# A minibinder against a peptidase M14 domain

The binder covers an exposed strand of the target and the helices flanking it. The target is a peptidase M14 domain-containing protein from Soboliphyme baturini. Every structure and outcome here comes from computation, not measurement.

Target sequence: MNRNFPCRFPQFCGGPLQPEVDAVIRWSRSVPFVLSANFHGGSTVANYPFDDTSTGIAQLQPTPDDALFRKLAHTYARAHKDMWISGYRCDVYPNGDMFYNGIVNGASWYTLSGGLQDWSYLNTNDFHLTIEMNCFKYPYASMLHRYWNEHKYSLLLFLDQVKI

Starting binder, 65 residues: SRPVHFMLIIDDVAFQLRRDDNRLEYVDPVVAGADDPDFEAARRRARSLIEELVASSVTPDPPRR

Predicted complex (target, then binder):
Amino acid sequence: MNRNFPCRFPQFCGGPLQPEVDAVIRWSRSVPFVLSANFHGGSTVANYPFDDTSTGIAQLQPTPDDALFRKLAHTYARAHKDMWISGYRCDVYPNGDMFYNGIVNGASWYTLSGGLQDWSYLNTNDFHLTIEMNCFKYPYASMLHRYWNEHKYSLLLFLDQVKI
Amino acid sequence: SRPVHFMLIIDDVAFQLRRDDNRLEYVDPVVAGADDPDFEAARRRARSLIEELVASSVTPDPPRR
Repeated sequence: MNRNFPCRFPQFCGGPLQPEVDAVIRWSRSVPFVLSANFHGGSTVANYPFDDTSTGIAQLQPTPDDALFRKLAHTYARAHKDMWISGYRCDVYPNGDMFYNGIVNGASWYTLSGGLQDWSYLNTNDFHLTIEMNCFKYPYASMLHRYWNEHKYSLLLFLDQVKI
Repeated sequence: SRPVHFMLIIDDVAFQLRRDDNRLEYVDPVVAGADDPDFEAARRRARSLIEELVASSVTPDPPRR
């Protein structure tokens, strides 16, 4: 799904739309999403846009709404039992991921072009975070529910940032 | 007031959540992909997590700190 969305730097993304990407684009045009999250494994951090750079080299790339994204990411990370703690992730030192206060600008971590997070910001009013839930990319099913229990409160607080 | 809509993606399975009058509910997922058996297993796992989230939101008070 990632790497196929239109993006700011067409030399790094695009091409013929895959059916699943086209479906998400049409869906996003028909439903006024306001906040979104996608969940991955492999680390523990709340990741916010932008994910890409004009050069393909990792460096900080804030959106025009950087203060809001940092607030949203902090809300998520601080509600988790330990995501908010600064430090190396997953017991990998000194070459592992290192995050401060449990949040990261995606492009400052590593570049990814054509992702949904950036596309949503550029093309909709939907503020999208990418959550790295846990150190295992493909946890056993029982471990996934355990990690989910640790993240549910963070997610509910994040969604609560948009009040009725 | 109008409902508020959220998109959640777990294991590449996208779900629409809708909040109306402080009630959170999910709508059937927009399924990206084919009828792959591995995708169907991922879809069942993701749905289970979403249902747990929705059940947790029935009592709108957050856990005490």

Each step makes several replacements in the parent, the best design so far, so no outcome can be assigned to one alone.

## His-free strand changes and a loop: Phe6 to Tyr, Met7 to Phe, Ile9 to Leu, Pro62 to Ile

Where does this variant stand in predicted binding? Behind the parent. In the binder's first strand, Tyr6 adds a hydrogen bond to the backbone of target Leu159, Phe7 reaches target Leu116 and His128, and Leu9 keeps the strand pairing. However, position 7 loses its hydrogen bond to target Ser36, and loop position 62 leaves target Tyr153. The added contacts evidently do not compensate.

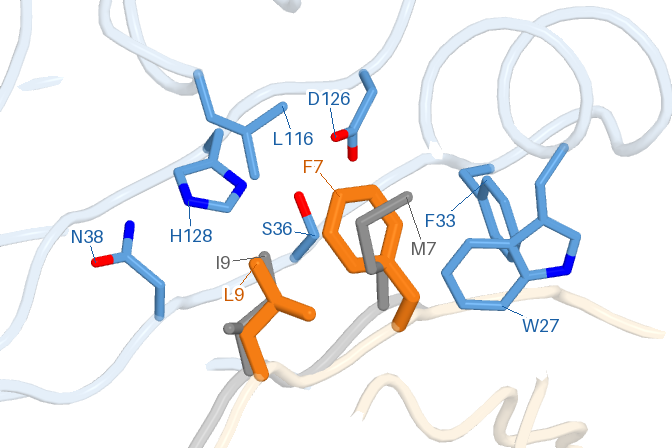
Met7 to Phe and Ile9 to Leu near target Trp27, Phe33 and Asn38, with old side chains gray, new ones orange and target residues blue. The close-ups each come from a single predicted structure, whose polar contacts are dashed; the text follows the consensus of the predictions, so the two can differ.

## His5 to Asn, Phe6 to Tyr, Leu8 to Val, Asp11 to Glu

Do these replacements damage predicted binding? They don't; it improves, and this becomes the parent. Tyr6 keeps phenylalanine's packing while hydrogen-bonding to the backbone of target Leu159 and Val162, bonds that binder Arg19 gives up. Its hydroxyl plausibly suits a hydrophobic site edged by polar backbone. Val8 trades packing on target Ala37 for Phe39, Asn5 stays paired with target Val34, and Glu11 makes little contact.

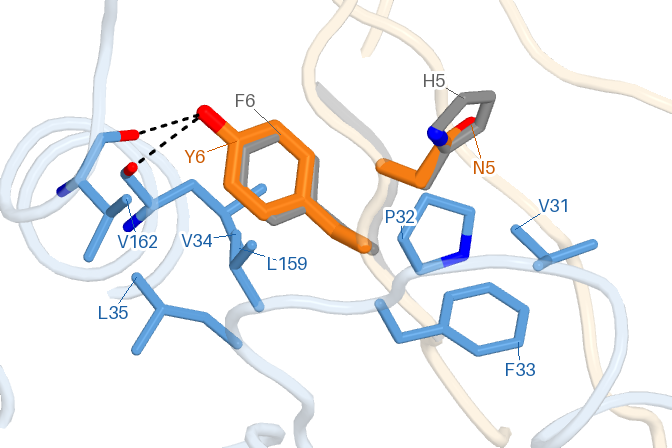
His5 to Asn and Phe6 to Tyr near target Phe33, Val34, Leu159 and Val162.

## Arg2 to Pro, Pro29 to His, Ser57 to Asp

Should this variant bind worse than the parent? No, it is predicted to bind better, and becomes the new parent. Pro2 has no lasting contact, while His29 in the third strand and Asp57 in a loop only graze the target. Elsewhere, binder Ile10 gains target Phe39 and binder Leu49 gains target His145, so the benefit may be indirect.

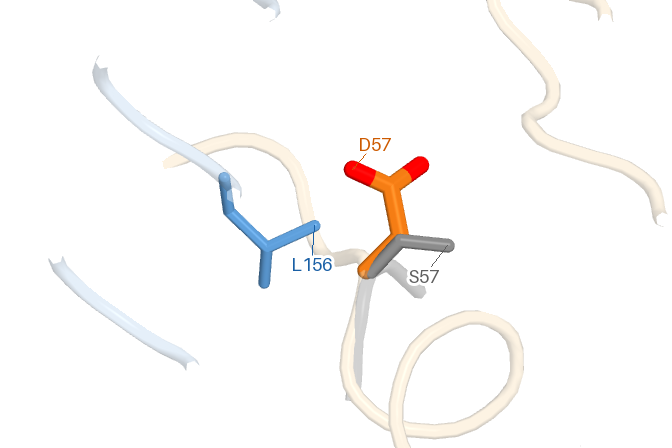
Ser57 to Asp beside target Leu156.

## Tyr6 to Ser, Met7 to Ile, Ile10 to Val, Ser56 to Ala

Keep, cut or indifferent? Cut; predicted binding worsens. Ser6 bonds to the backbone of target Leu35 but loses the ring's contacts. Ile7 loses backbone pairing with that same leucine, Val10 hardly reaches target Trp148, and Ala56 cannot hydrogen-bond to target Lys152. Smaller side chains probably leave the hydrophobic surface underfilled.

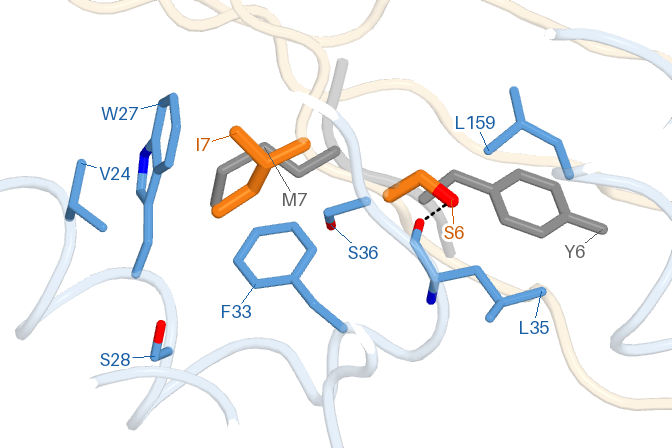
Met7 to Ile and Tyr6 to Ser near target Trp27, Phe33, Leu35 and Leu159.

## Tyr6 to Leu, Phe15 to Trp, Leu49 to Lys

How does this variant compare in predicted binding? It is far behind the parent, with no reliable placement on the target. Leu6 lacks tyrosine's hydroxyl, and Lys49 puts a charge where the binder's helix meets target Leu144 and Trp148. Either could be costly. Position 15 has only marginal contact in the parent.

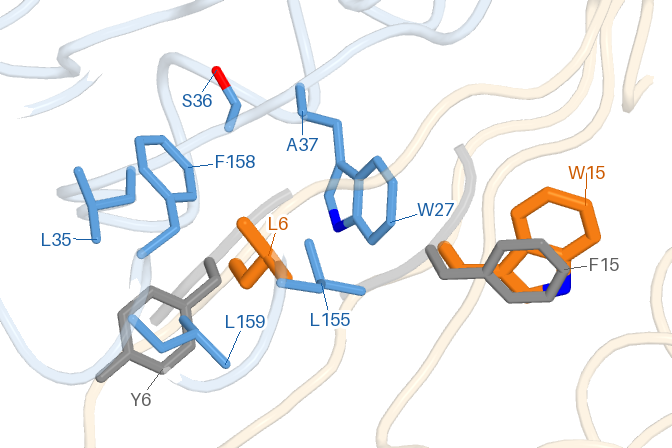
Tyr6 to Leu and Phe15 to Trp near target Trp27, Leu35 and Leu159.

## Ser1 to Tyr, Asn5 to Met, Ile10 to Val, Leu17 to Trp

Does predicted binding suffer here? It does, severely, and the modelled complex is too uncertain to interpret. Val10 shortens a side chain that rests on target Phe39 and Trp148 in the parent. Trp17 might crowd the second strand near target Leu159, but the cause remains open.

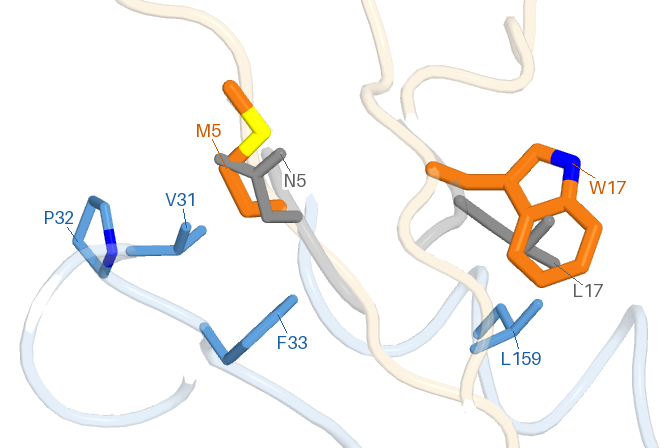
Asn5 to Met and Leu17 to Trp near target Val31, Phe33 and Leu159.

## Pro2 to Tyr, Asn5 to Trp, Asn22 to Tyr, Gly33 to Phe

Is this variant expected to bind worse? Yes, worse than the parent. Trp5 adds packing on target Pro32, but the other new rings sit in loops and contact little or nothing. Binder Gln16 gains a hydrogen bond to target Trp27, while binder Ile10 loses target Phe39. The extra aromatic bulk seems to find little use.

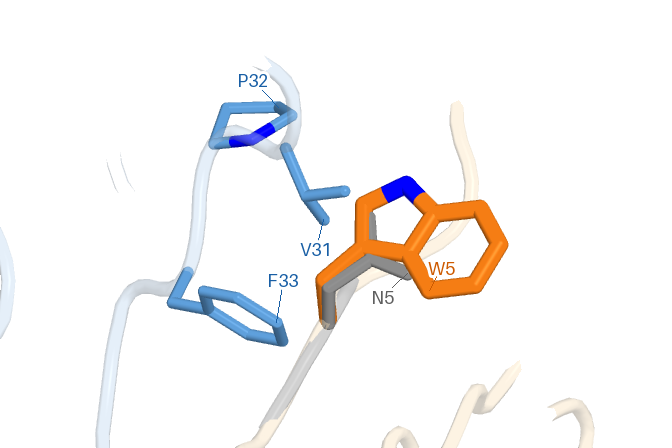
Asn5 to Trp beside target Val31, Pro32 and Phe33.

## Gln16 to Arg, Asp38 to Glu, Phe39 to Ala

What is the call on these? Indifferent; predicted binding is flat, and the parent stays. Arg16 in the second strand lies against target Trp27, Val31 and Phe33 as glutamine does, probably because both have a nonpolar stem. Binder positions 38 and 39 make no lasting contact before or after.

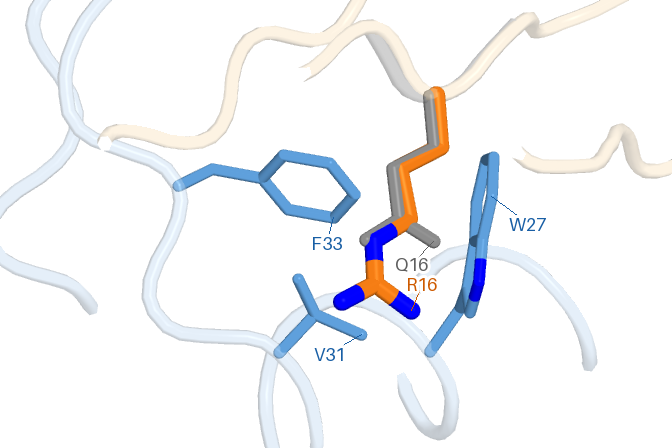
Gln16 to Arg beside target Trp27, Val31 and Phe33.

## Asn5 to His, Ile10 to Pro, Val30 to Ile

Where does the prediction place this variant? Behind the parent. His5 regains target Pro32 and Ile30 adds target Ala23 and Val24. Yet Pro10 loses target Phe39, and binder Val8 loses target Phe39 and Leu155. Proline restricts the backbone and may distort the end of the pairing strand.

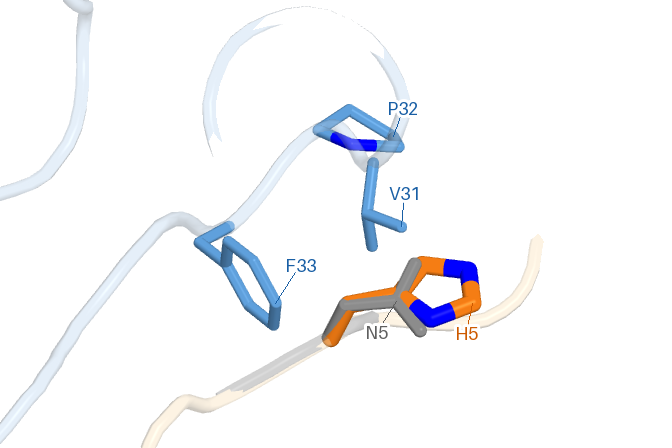
Asn5 to His beside target Val31, Pro32 and Phe33.

## Arg19 to Tyr, Ala32 to Lys, Asp57 to Asn

Do these replacements harm modelled binding? They do. Uncharged Tyr19 cannot keep arginine's salt bridge with target Asp160, and binder Ser56 loses its hydrogen bond to target Lys152. Loop residue Lys32 touches target Glu20 without forming a salt bridge, so it apparently offers little in return.

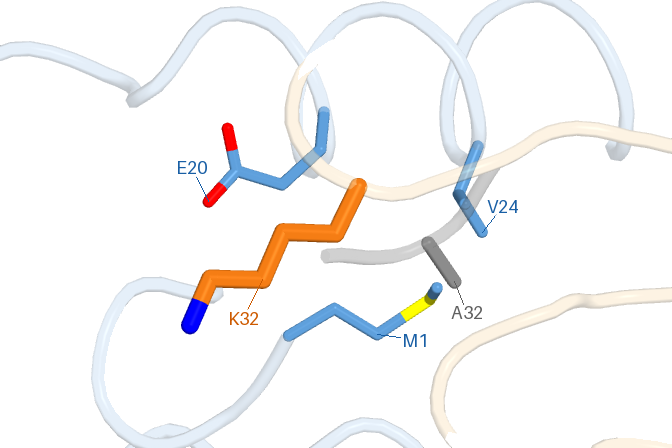
Ala32 to Lys near target Met1, Glu20 and Val24.

## Phe15 to Tyr, Arg45 to Lys, Ser56 to Asn

Should we expect weaker binding? Yes, weaker than the parent's. Tyr15 stays marginal, and in the helix Lys45 shifts from target Ala141 to His145. Binder Glu52 loses its hydrogen bond to that histidine, and Asn56 loses contact with target Lys152. The helix may be less well anchored.

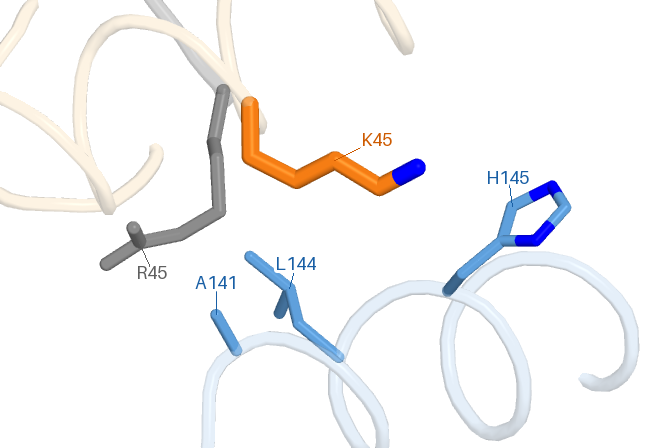
Arg45 to Lys near target Ala141, Leu144 and His145.

## Tyr6 to Trp, Met7 to Phe, Leu49 to Val, Glu52 to Tyr

Keep this one, cut it, or neither? Cut; predicted binding falls sharply. Trp6 loses target Val34 and the bond to Val162, although Phe7 again reaches further. Shorter Val49 keeps only its packing on target Trp148. Tyr52 bonds to target Asn149 but forfeits the salt bridge with Lys152. Strand and helix both appear to fit less well.

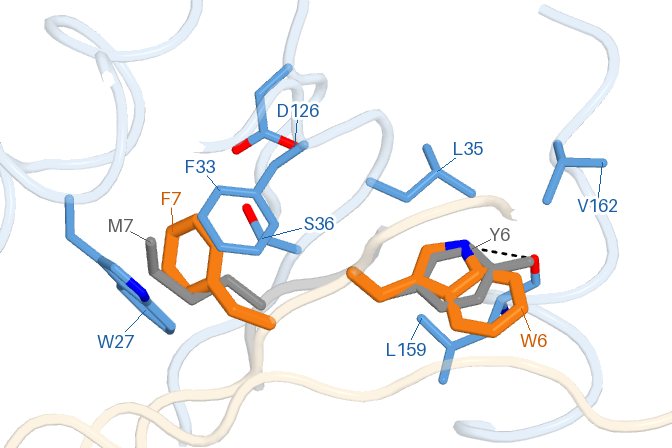
Met7 to Phe and Tyr6 to Trp near target Trp27, Phe33, Leu35 and Leu159.

## Asn5 to Ser, Leu17 to Tyr, Leu24 to Tyr, Leu53 to Met

Where does this variant fall in predicted binding? Far behind the parent, with no dependable bound arrangement. In the parent, Leu53 sits against target Trp148, Lys152, Leu155 and Leu156, which flexible methionine may fit less snugly. Strand positions 17 and 24 scarcely meet the target, so tyrosines there might instead disturb the binder's own packing.

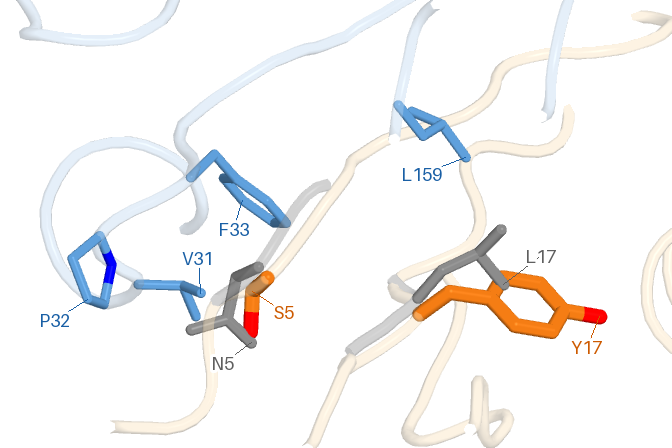
Asn5 to Ser and Leu17 to Tyr near target Val31, Phe33 and Leu159.

## Phe15 to Tyr, Glu52 to Lys, Asp57 to Gly

Is predicted binding damaged? It is. Lys52 loses glutamate's hydrogen bond to target His145 and salt bridge with target Lys152, and the like charges probably repel. Tyr15 and Gly57 offer almost no contact, and binder Ile10 slips off target Phe39.

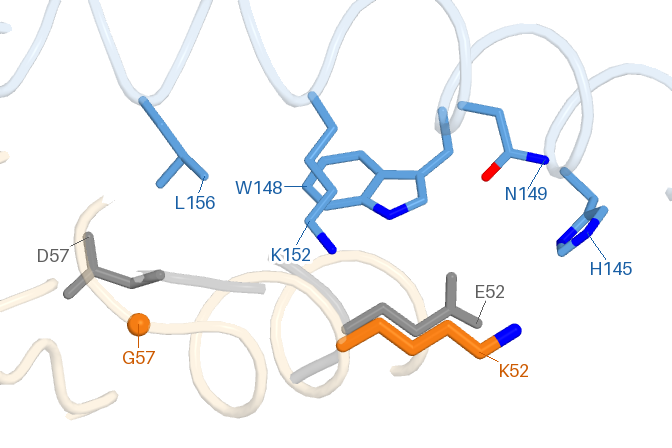
Glu52 to Lys and Asp57 to Gly near target His145, Lys152 and Leu156.

## Ala32 to Leu, Gly33 to Asn, Ser56 to Leu

Should this variant bind less well? No, it is predicted to bind about the same, and the parent stays. Leu56 trades serine's hydrogen bond for packing on target Lys152, Tyr153 and Leu156, plausibly an even exchange that neither alanine nor asparagine makes. In the loop, Leu32 touches target Met1 and Asn33 has no lasting contact.

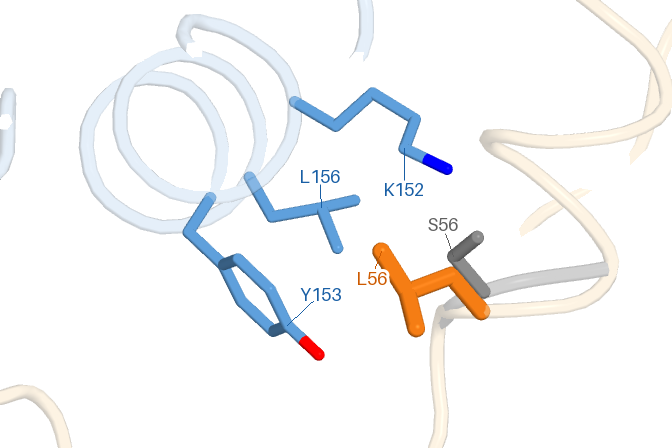
Ser56 to Leu beside target Lys152, Tyr153 and Leu156.

## Asp12 to Ser, Arg45 to Gln, Glu52 to Phe

Keep, cut or indifferent here? Cut; modelled binding worsens. Ser12 stays clear of the target and Gln45 adds target Leu144. Phe52 rests on target Trp148 and Lys152 but loses glutamate's polar bonds, again suggesting that an acid suits this site. Binder Val4, Ile10 and Glu11 also lose packing.

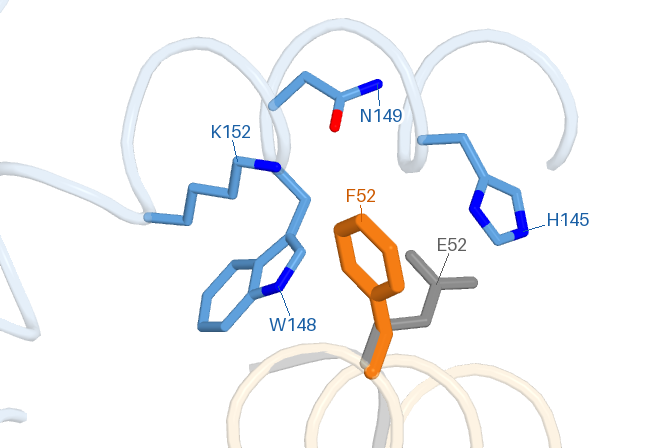
Glu52 to Phe near target His145, Trp148 and Lys152.

## Glu11 to Arg, Ala32 to Val, Leu53 to Tyr

How does this variant fare in predicted binding? It falls behind the parent. Arg11 trades packing on target Leu144 for a bond to the backbone of Pro139, and Val32 touches target Val24. Tyr53 bonds to the backbone of target Leu156 instead of packing on it. Binder Leu49 and Glu52 lose hydrogen bonds, so the larger ring may nudge the helix aside.

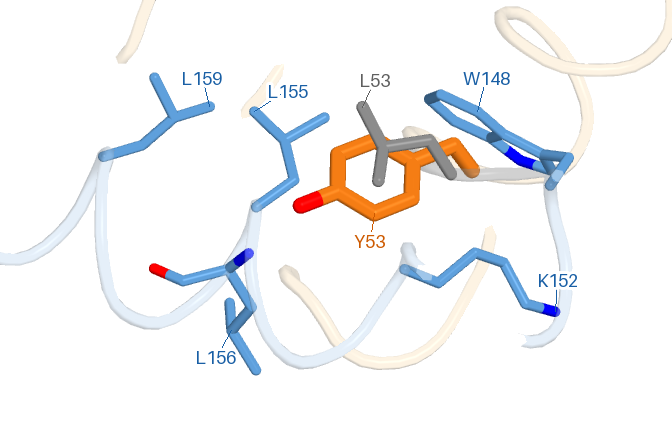
Leu53 to Tyr near target Trp148, Lys152, Leu155 and Leu156.

## The resulting design

The best design in the predictions carries His5 to Asn, Phe6 to Tyr, Leu8 to Val and Asp11 to Glu, followed by Arg2 to Pro, Pro29 to His and Ser57 to Asp. It is predicted to bind better than the start, with a confidently modelled interface.

Final binder: SPPVNYMVIIEDVAFQLRRDDNRLEYVDHVVAGADDPDFEAARRRARSLIEELVASDVTPDPPRR

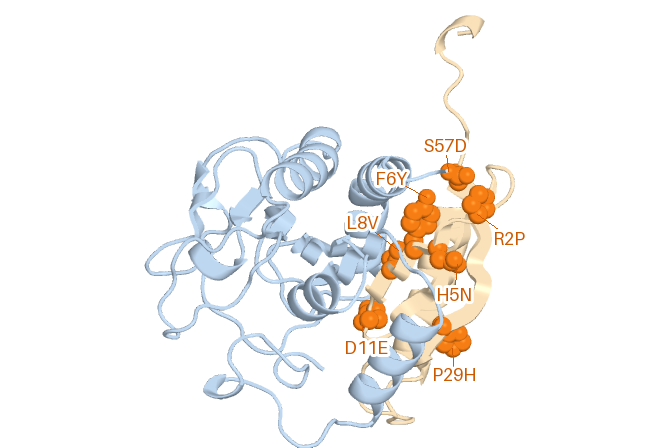
The final complex, with the target pale blue, the binder pale orange and side chains that differ from the start as orange spheres.

## What this target wants

The predictions favor a binder strand whose positions 5, 7 and 9 pair with the target backbone between Val34 and Phe39. Along it, they favor tyrosine at 6 to combine packing with hydrogen bonding, methionine at 7 against target Trp27 and Phe33, and branched hydrophobic residues at 8 and 10 that reach target Phe39.

On the helix, they favor leucines at 49 and 53 against target Trp148, and glutamate at 52 for target His145 and Lys152. Arginine at 19 complements target Asp160. Position 56 appears to accept serine or leucine, and position 16 glutamine or arginine.

Designs are predicted to fare worse when they shrink positions 6, 10 or 49, remove the charge at 19 or the acid at 52, or put large rings at 7, 17 or 53. Each of these is an inference from replacements made in groups.